A tryptophan on a beta strand is the landmark of this site, joining an isoleucine from the same strand and two phenylalanines from a nearby helix in a largely aromatic patch with polar edges. The target is restriction endonuclease subunit R from a Cryomorphaceae bacterium, possibly just one domain of it, and the binder is a helical miniprotein of 83 residues. All structures and binding outcomes here are computed predictions, and none has been measured in an experiment.

Target sequence: MEVLELNFPAEVAALVRHKQEQDQNLLWDPCRKKWLVATPEEWVRQHAISYLHLLGYSFALIQTESGLRTGFKEKRLDALVYKNTAPYILVECKAPSVKIDQRVFNQAFNYNQSLKAKYLYLTNGKQHIFWDVLGNKAVKSLPSASDPSS

Starting binder: DSSEAQFSFAAVLEAMDIKDDAQKDGDSDDEFIKKLMDAFKKFADDNSPDTAEILKNSVVSVVISDKELESRLKSAIDEFASR

Here is the predicted structure of the unmutated complex.
């Protein structure tokens, strides 16, 4: 499988740890502190996590897939960033071959009705859409961790 | 209200696609503005002031990085909305 070049700042890509072991490509997940199989979607997710970290969000405040379960059979969320003990940024990652479309937005937006994160971040690694939930509009960038919370 | 959010998001997606295509095709600013305004007119069925504000503040301000182009598009939206 060829590694697809993503549309992130070079500083983001530099933080993504990867290795090859027994013909398998692996990605380090600093949030769960373990090596994961480098699927195309996981590749995007680990870049998104690194981007959030460069914005100042601690890995300890980013929950990835395994920490987002409710009940016995739940849809997994890609990542949820916390700030001041509350959900702050809901992240939805897709493989680079999957366009971010209205269905992706609607699912994340509706799910957020219960989570009440302040921002949505939708990405396939090539498209990035940042959504201000209270402002009900897209924005050019996510806030940094040091920005005043709204 | 989810309907306003769905509209705004759909307009952002369309604007991003038109921008990407214009870049690949080497469109002039005038050609790009025309394509984008044609698409916006399809989204603005009733030409309400709320629609114009959404297109300016939630779509153009986000998708367009060039300040001069942004200003031209916002002016075009205002002119269209004023009929």
């Amino acid at each position: 499988m060829e590694v697809l070049e993503l549309n992130f700042p070079a500083e983001v890509a530099a933080l993504v740890r990867h290795k090859q072991e027994q013909d398998q490509n692996l990605l380090w997940d600093p949030c769960r502190k373990k090596w994961l199989v480098a699927t195309p979607e996981e590749w995007v997710r680990q870049h998104a996590i690194s981007y959030l970290h460069l914005l100042g969000y601690s890995f300890a405040l980013i929950q990835t897939e395994s920490g987002l379960r409710t009940g016995f059979k739940e849809k997994r969320l890609d990542a949820l960033v916390y700030k001041n003990t509350a959900p702050y940024i809901l992240v939805e990652c897709k493989a680079p071959s999957v366009k971010i479309d209205q269905r992706v937005f609607n699912q994340a937006f509706n799910y957020n009705q219960s989570l009440k994160a302040k921002y949505l971040y939708l990405t396939n690694g090539k498209q990035h859409i940042f959504w201000d939930v209270l402002g009900n509009k897209a924005v050019k960038s996510l806030p940094s961790a040091s920005d005043p919370s709204s | 209200d989810s309907s306003e959010a769905q509209f705004s998001f759909a307009a952002v997606l369309e604007a991003m696609d038109i921008k990407d295509d214009a870049q690949k095709d080497g469109d002039s600013d005038d050609e790009f503005i025309k394509k984008l305004m044609d698409a916006f007119k399809k989204f603005a069925d009733d030409n309400s002031p709320d629609t114009a504000e959404i297109l300016k503040n939630s779509v153009v301000s986000v998708v367009i990085s060039d300040k001069e182009l942004e200003s031209r598009l916002k002016s075009a939206i205002d002119e269209f909305a004023s009929r």

The tryptophan is Trp131, and its partners in the target are Ile129, Phe105 and Phe109. The binder lays its first helix across them. Ser2 and Ala5 meet Phe109, Ala5 also meets Phe105, Ser8 rests on Trp131, and Phe9 reaches Gln102, Phe105, Leu122, Ile129 and Trp131. The backbones of Gln6 and Ala10 hydrogen-bond to the target's Gln102, while Leu13 lies against Asp101 and Met16 against Ile129. The binder's third helix runs along the target's Lys137 to Lys140.

Substitutions are always in the binder, and residues numbered 99 or above belong to the target. Each round starts from the best design so far, the reference, and is judged against it.

The first round makes F9N, A10N and S58W, and the variant is a far poorer predicted binder. It has no dependable pose, so only the old contacts can guide us. Asparagine puts a small polar amide where Phe9 filled the hydrophobic patch, which is a plausible cause. However, Ala10 beside Gln102 and Ser58 against Lys137 both grow at the same time, so the blame cannot be assigned.

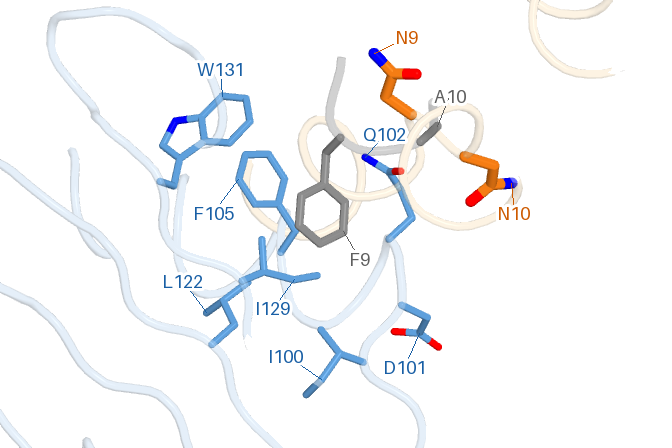
F9N and A10N overlaid on the earlier pose near the target's Gln102, Phe105, Ile129 and Trp131, with old side chains gray, new ones orange and target residues blue. The close-ups each come from a single predicted structure, whose polar contacts are dashed; the discussion ignores those that don't recur across predictions.

A5I with V62P is expected to reduce affinity sharply, and again the binder cannot be placed with confidence. Ala5 sits against Phe105 and Phe109, where a branched isoleucine may not fit. Val62 lies on Ala138 and Val139, and proline, lacking an amide hydrogen, could distort the third helix there.

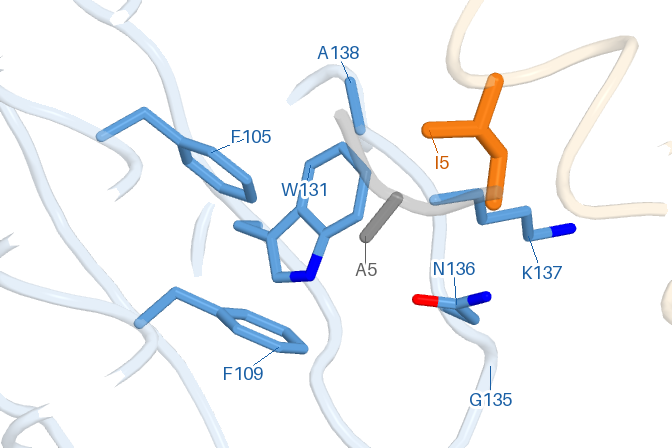
A5I overlaid on the earlier pose, with the target's Phe105, Phe109 and Trp131.

E4R with F9M gives a better predicted binder. Met9 keeps Phe105, Ile129 and Trp131 but gives up the ring's contacts with Gln102 and Leu122, and Ser58 slips from Lys137. Arg4 only grazes Asn136, as the glutamate did. A flexible methionine may settle among the aromatic rings more easily than a rigid phenylalanine, though the contacts do not show why the pair helps or which member matters. Both substitutions go into the new reference.

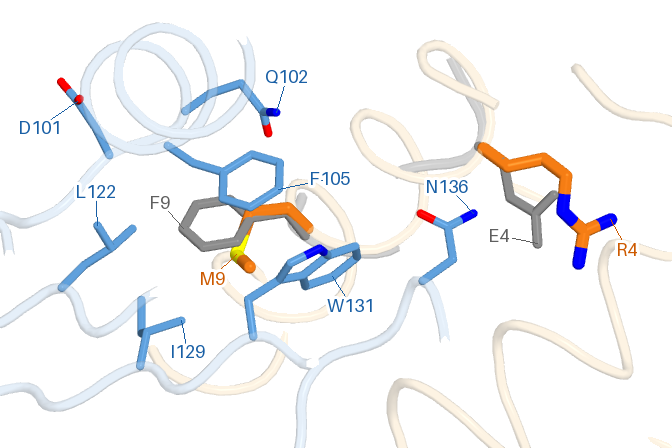
F9M and E4R, with the target's Phe105, Ile129, Trp131 and Asn136.

The next round, D21E, K24A and N57E, leaves predicted affinity essentially unchanged. None of these positions holds a lasting contact with the target before or after, which fits the outcome. A backbone hydrogen bond appears between Ile64 and Lys140 without evident benefit, and the reference stays.

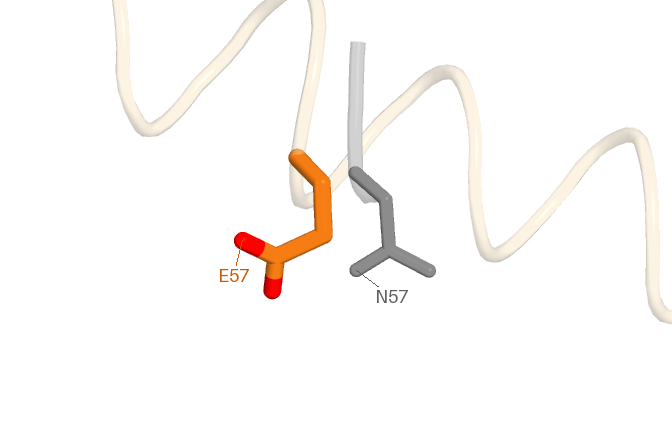
N57E, with no target residue near enough to be drawn.

Together, S2L, A5Y and S8M are expected to reduce affinity greatly. Tyr5 keeps the alanine's contacts with Phe105, Phe109 and Trp131 and adds a hydrogen bond to Asn106. Met8 extends from Trp131 to Lys137, and Leu2 brushes Asn110 where serine brushed Phe109. Met9 gains Gln102, but Gln6 loses its packing against Asn106. The bulkier side chains may keep the helix from seating closely; in any case, added contacts need not mean a better design.

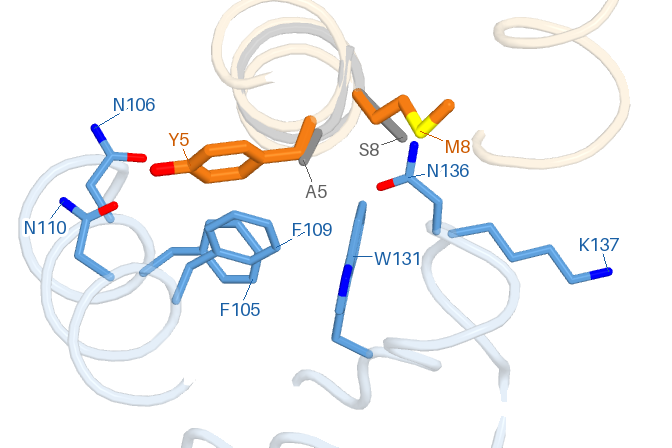
A5Y and S8M, with the target's Phe105, Asn106, Phe109, Trp131 and Lys137.

Q6K with N57E yields a much poorer predicted binder, with no reliable pose. Since N57E was part of a neutral round, suspicion falls on Q6K. Gln6 lies against Asn106 while its backbone bonds to Gln102. Lysine has the same backbone, so the likelier problem is a charged side chain replacing a neutral amide among the target's own amides.

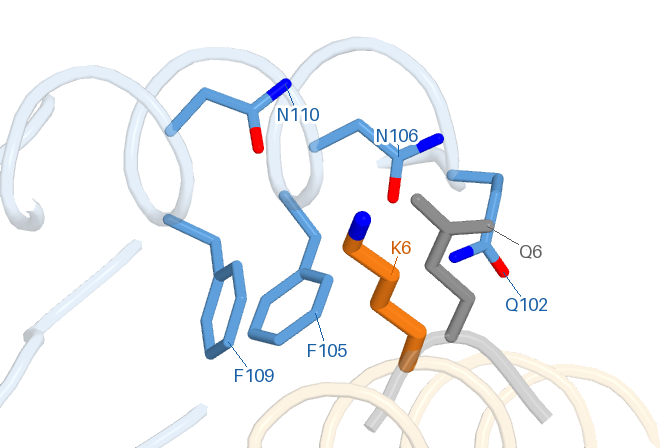
Q6K overlaid on the earlier pose, with the target's Gln102, Phe105 and Asn106.

Combining Q6K, M9F and S61A is likewise expected to reduce affinity steeply, and the pose is again uncertain. M9F restores the phenylalanine with which the starting design did dock, and S61A trims a serine that only skimmed Lys140. Either may contribute, but Lys6 is the feature shared with the previous round.

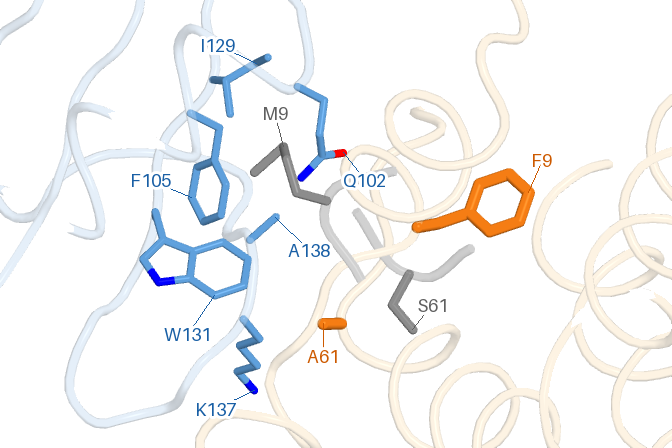
M9F and S61A overlaid on the earlier pose, with the target's Phe105, Ile129, Trp131 and Ala138.

A10S, L13M and S58Q make a far poorer predicted binder. Ser10 retains the backbone bond to Gln102, Met13 adds Ile100 and Ile129 to the leucine's contacts with Asp101 and Gln102, and Gln58 leans on Lys137, which serine had scarcely reached. These contacts do not explain the loss. Serine favors a helix less than alanine does, which may be part of it.

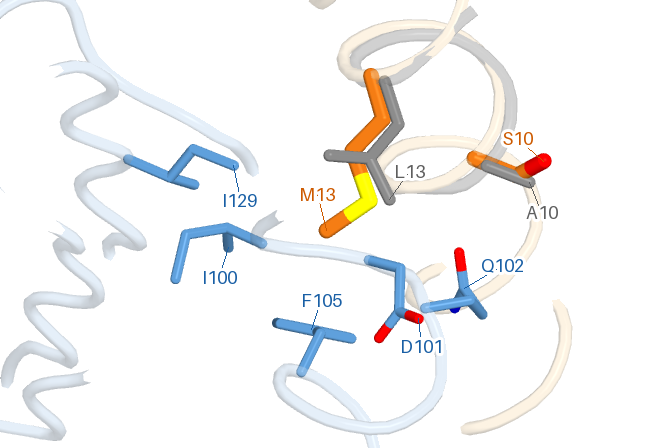
L13M and A10S, with the target's Ile100, Asp101, Gln102 and Ile129.

With A10D and I64T, a large reduction in affinity is expected. Asp10 still bonds to Gln102 through its backbone, and Thr64 is as marginal at Lys140 as isoleucine was. The surroundings shift: Ala5 loses Trp131 and Val62 loses Val139, while Met9 gains Gln102 and Val12 gains Ala138. Aspartate is a poor helix former and brings a negative charge near the target's Asp101, so it is the more natural suspect.

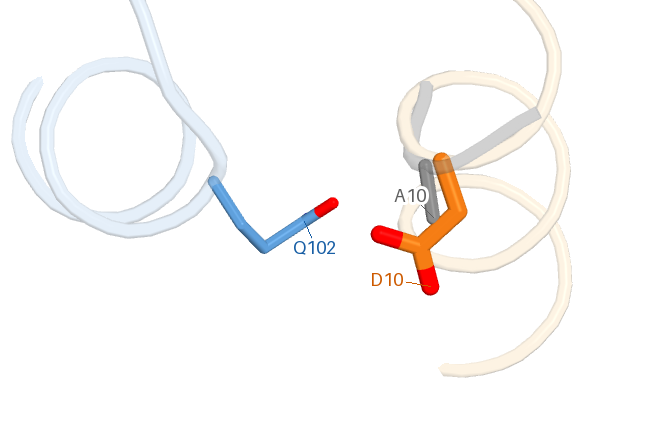
A10D, with the target's Gln102.

A11V with N57E is predicted to bind about as well as the reference. Position 11 stays clear of the target, while Glu57 now lies against Lys137. Val60 picks up Ala138 as Val62 lets go of Ala138 and Val139, and Met9 and Leu13 gain Gln102 and Ile100 respectively. The gains and losses appear to cancel, and neither substitution is kept.

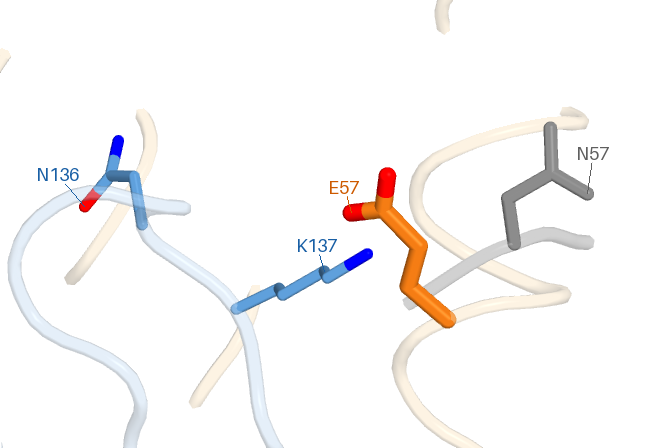
N57E, with the target's Asn136 and Lys137.

The set D1W, A5E and L13M is a much poorer predicted binder and has no trustworthy pose. Glutamate at position 5 would press a charge against Phe105, Phe109 and Trp131, a costly place to shed water. Trp1 adds bulk where aspartate only grazed Asn136, and Met13 has now appeared in two unfavorable variants, so A5E is not the only candidate.

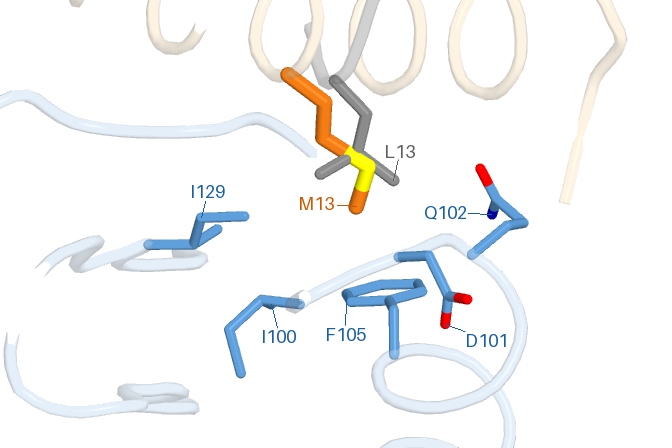
L13M overlaid on the earlier pose, with the target's Asp101, Gln102 and Ile129.

S2N, A10P and M16Y are expected to reduce affinity severely, leaving the placement unresolved. Proline in the middle of the first helix would probably kink the very stretch whose backbone bonds to Gln102. Tyr16 also puts a rigid ring where methionine rested on Ile129, whereas position 2 had only a slight contact with Phe109 to lose.

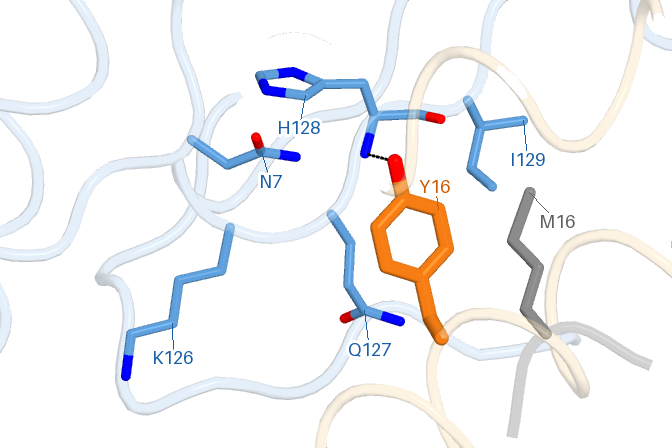
M16Y overlaid on the earlier pose, with the target's Gln127, His128 and Ile129.

N57E, S61A and I64T together are expected to enhance affinity. Glu57 lies against Lys137, a suitable neighbor for an acid. Ala61 sits on Ala138 and Val139, taking over from Val62, and the backbone of Thr64 hydrogen-bonds to Lys140, which isoleucine had hardly reached. Lys140 also gains packing from Val60 and a salt bridge from Glu70 in the fourth helix, and Met9 touches Gln102.

It looks as though a small nonpolar residue at 61 lets the third helix reseat along this edge. N57E gave no gain in its earlier settings, and the other two were seen only in losing company, so the credit belongs to the combination. All three enter the reference.

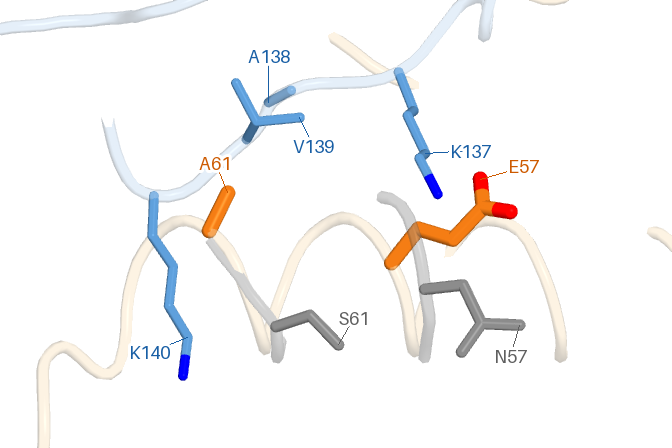
S61A and N57E, with the old binder overlaid on the new pose beside the target's Lys137, Ala138, Val139 and Lys140.

Q6K, V60A and E70L produce a far poorer predicted binder that cannot be docked with any certainty. Besides bringing lysine back beside Asn106, this round shortens the valine that rested on Lys140 and removes the acid that paired with it. Both parts of the interface are probably weakened.

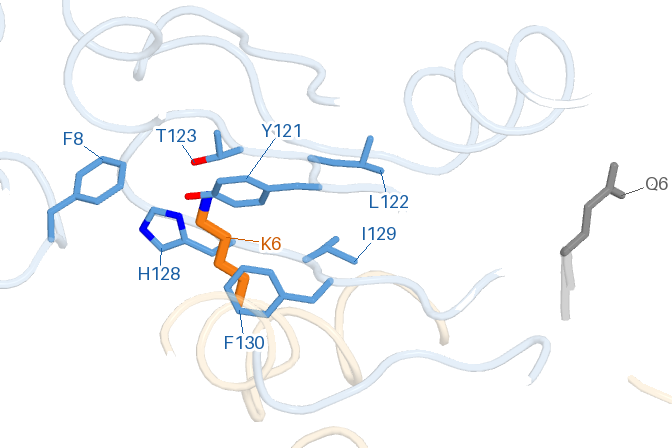
Q6K overlaid on the earlier pose, with the target's Leu122, His128, Ile129 and Phe130.

Q6R, D45E and V60A are also expected to reduce affinity heavily, with no credible pose. Asp45 is in a loop with no persistent target contact, and its replacement is conservative. Arginine's result echoes lysine's, suggesting that position 6 tolerates a long cation badly, although V60A again clouds the comparison.

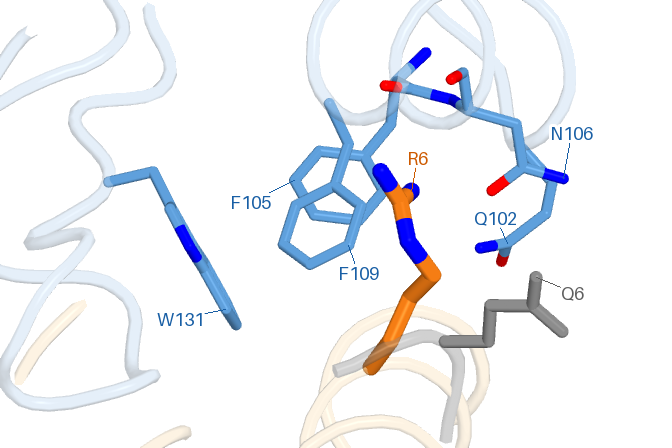
Q6R overlaid on the earlier pose, with the target's Gln102, Asn106 and Phe109.

R4Q, A5V and V63D give a much poorer predicted binder. In the current reference Arg4 hydrogen-bonds to the backbone of Asn136, which the shorter glutamine only skims. Val5 keeps Phe105 and Phe109 but trades Trp131 for Asn136. Gln6 and Met9 both lose Gln102, as though the first helix has been nudged out of place. Position 63 stays away from the target, and Val60 gains Val139 without rescuing the variant.

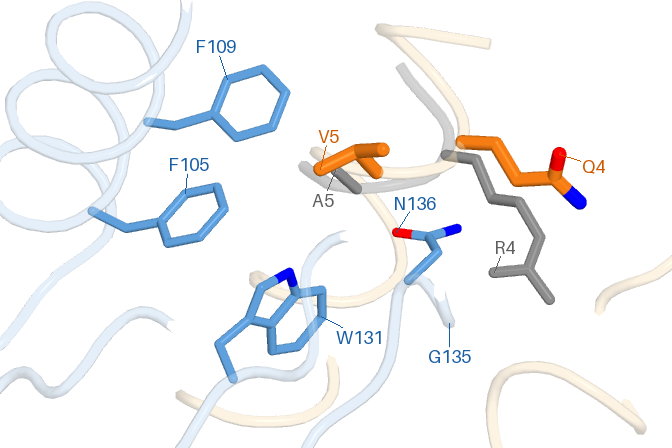
A5V and R4Q, with the target's Phe105, Phe109, Trp131 and Asn136.

The best design overall carries E4R, F9M, N57E, S61A and I64T. It is a better predicted binder than the start, and its modelled interface is confident.

Final binder: DSSRAQFSMAAVLEAMDIKDDAQKDGDSDDEFIKKLMDAFKKFADDNSPDTAEILKESVVAVVTSDKELESRLKSAIDEFASR

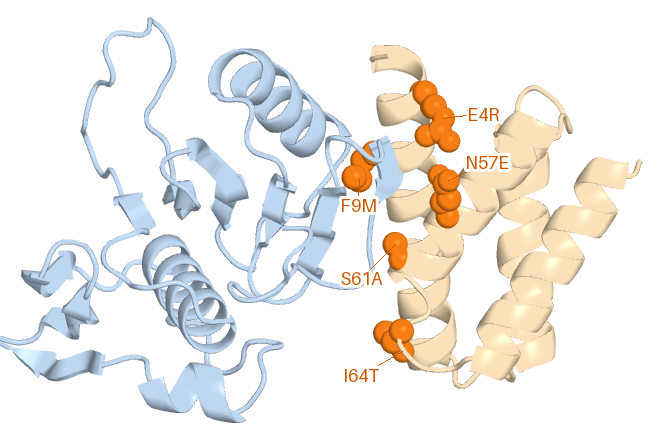
The whole final complex, with the target pale blue, the binder pale orange and the side chains that differ from the start as orange spheres.

For this target, the predictions favor an unbroken first helix lying close to the aromatic patch. That means alanine at 5, a small serine at 8, and a hydrophobic side chain at 9, with methionine in the best design, against Phe105, Ile129 and Trp131. Gln6 and Ala10 hold Gln102 through their backbones, and Leu13 and Met16 extend the packing. At the edges, Arg4 reaches Asn136 and Asp17 forms a salt bridge with Lys99. Along Lys137 to Lys140, the favored arrangement is acids at 57 and 70 near the lysines, valine at 60, alanine at 61 and a backbone hydrogen bond from Thr64.

The predictions disfavor anything larger than alanine at 5 or 10, lysine or arginine at 6, a small polar residue at 9, proline in the contacting helices, and stripping Lys140 of its partners. Each of these was tried only alongside other substitutions, so the warnings are inferences, firmest at positions 5, 6 and 10, where the pattern repeats.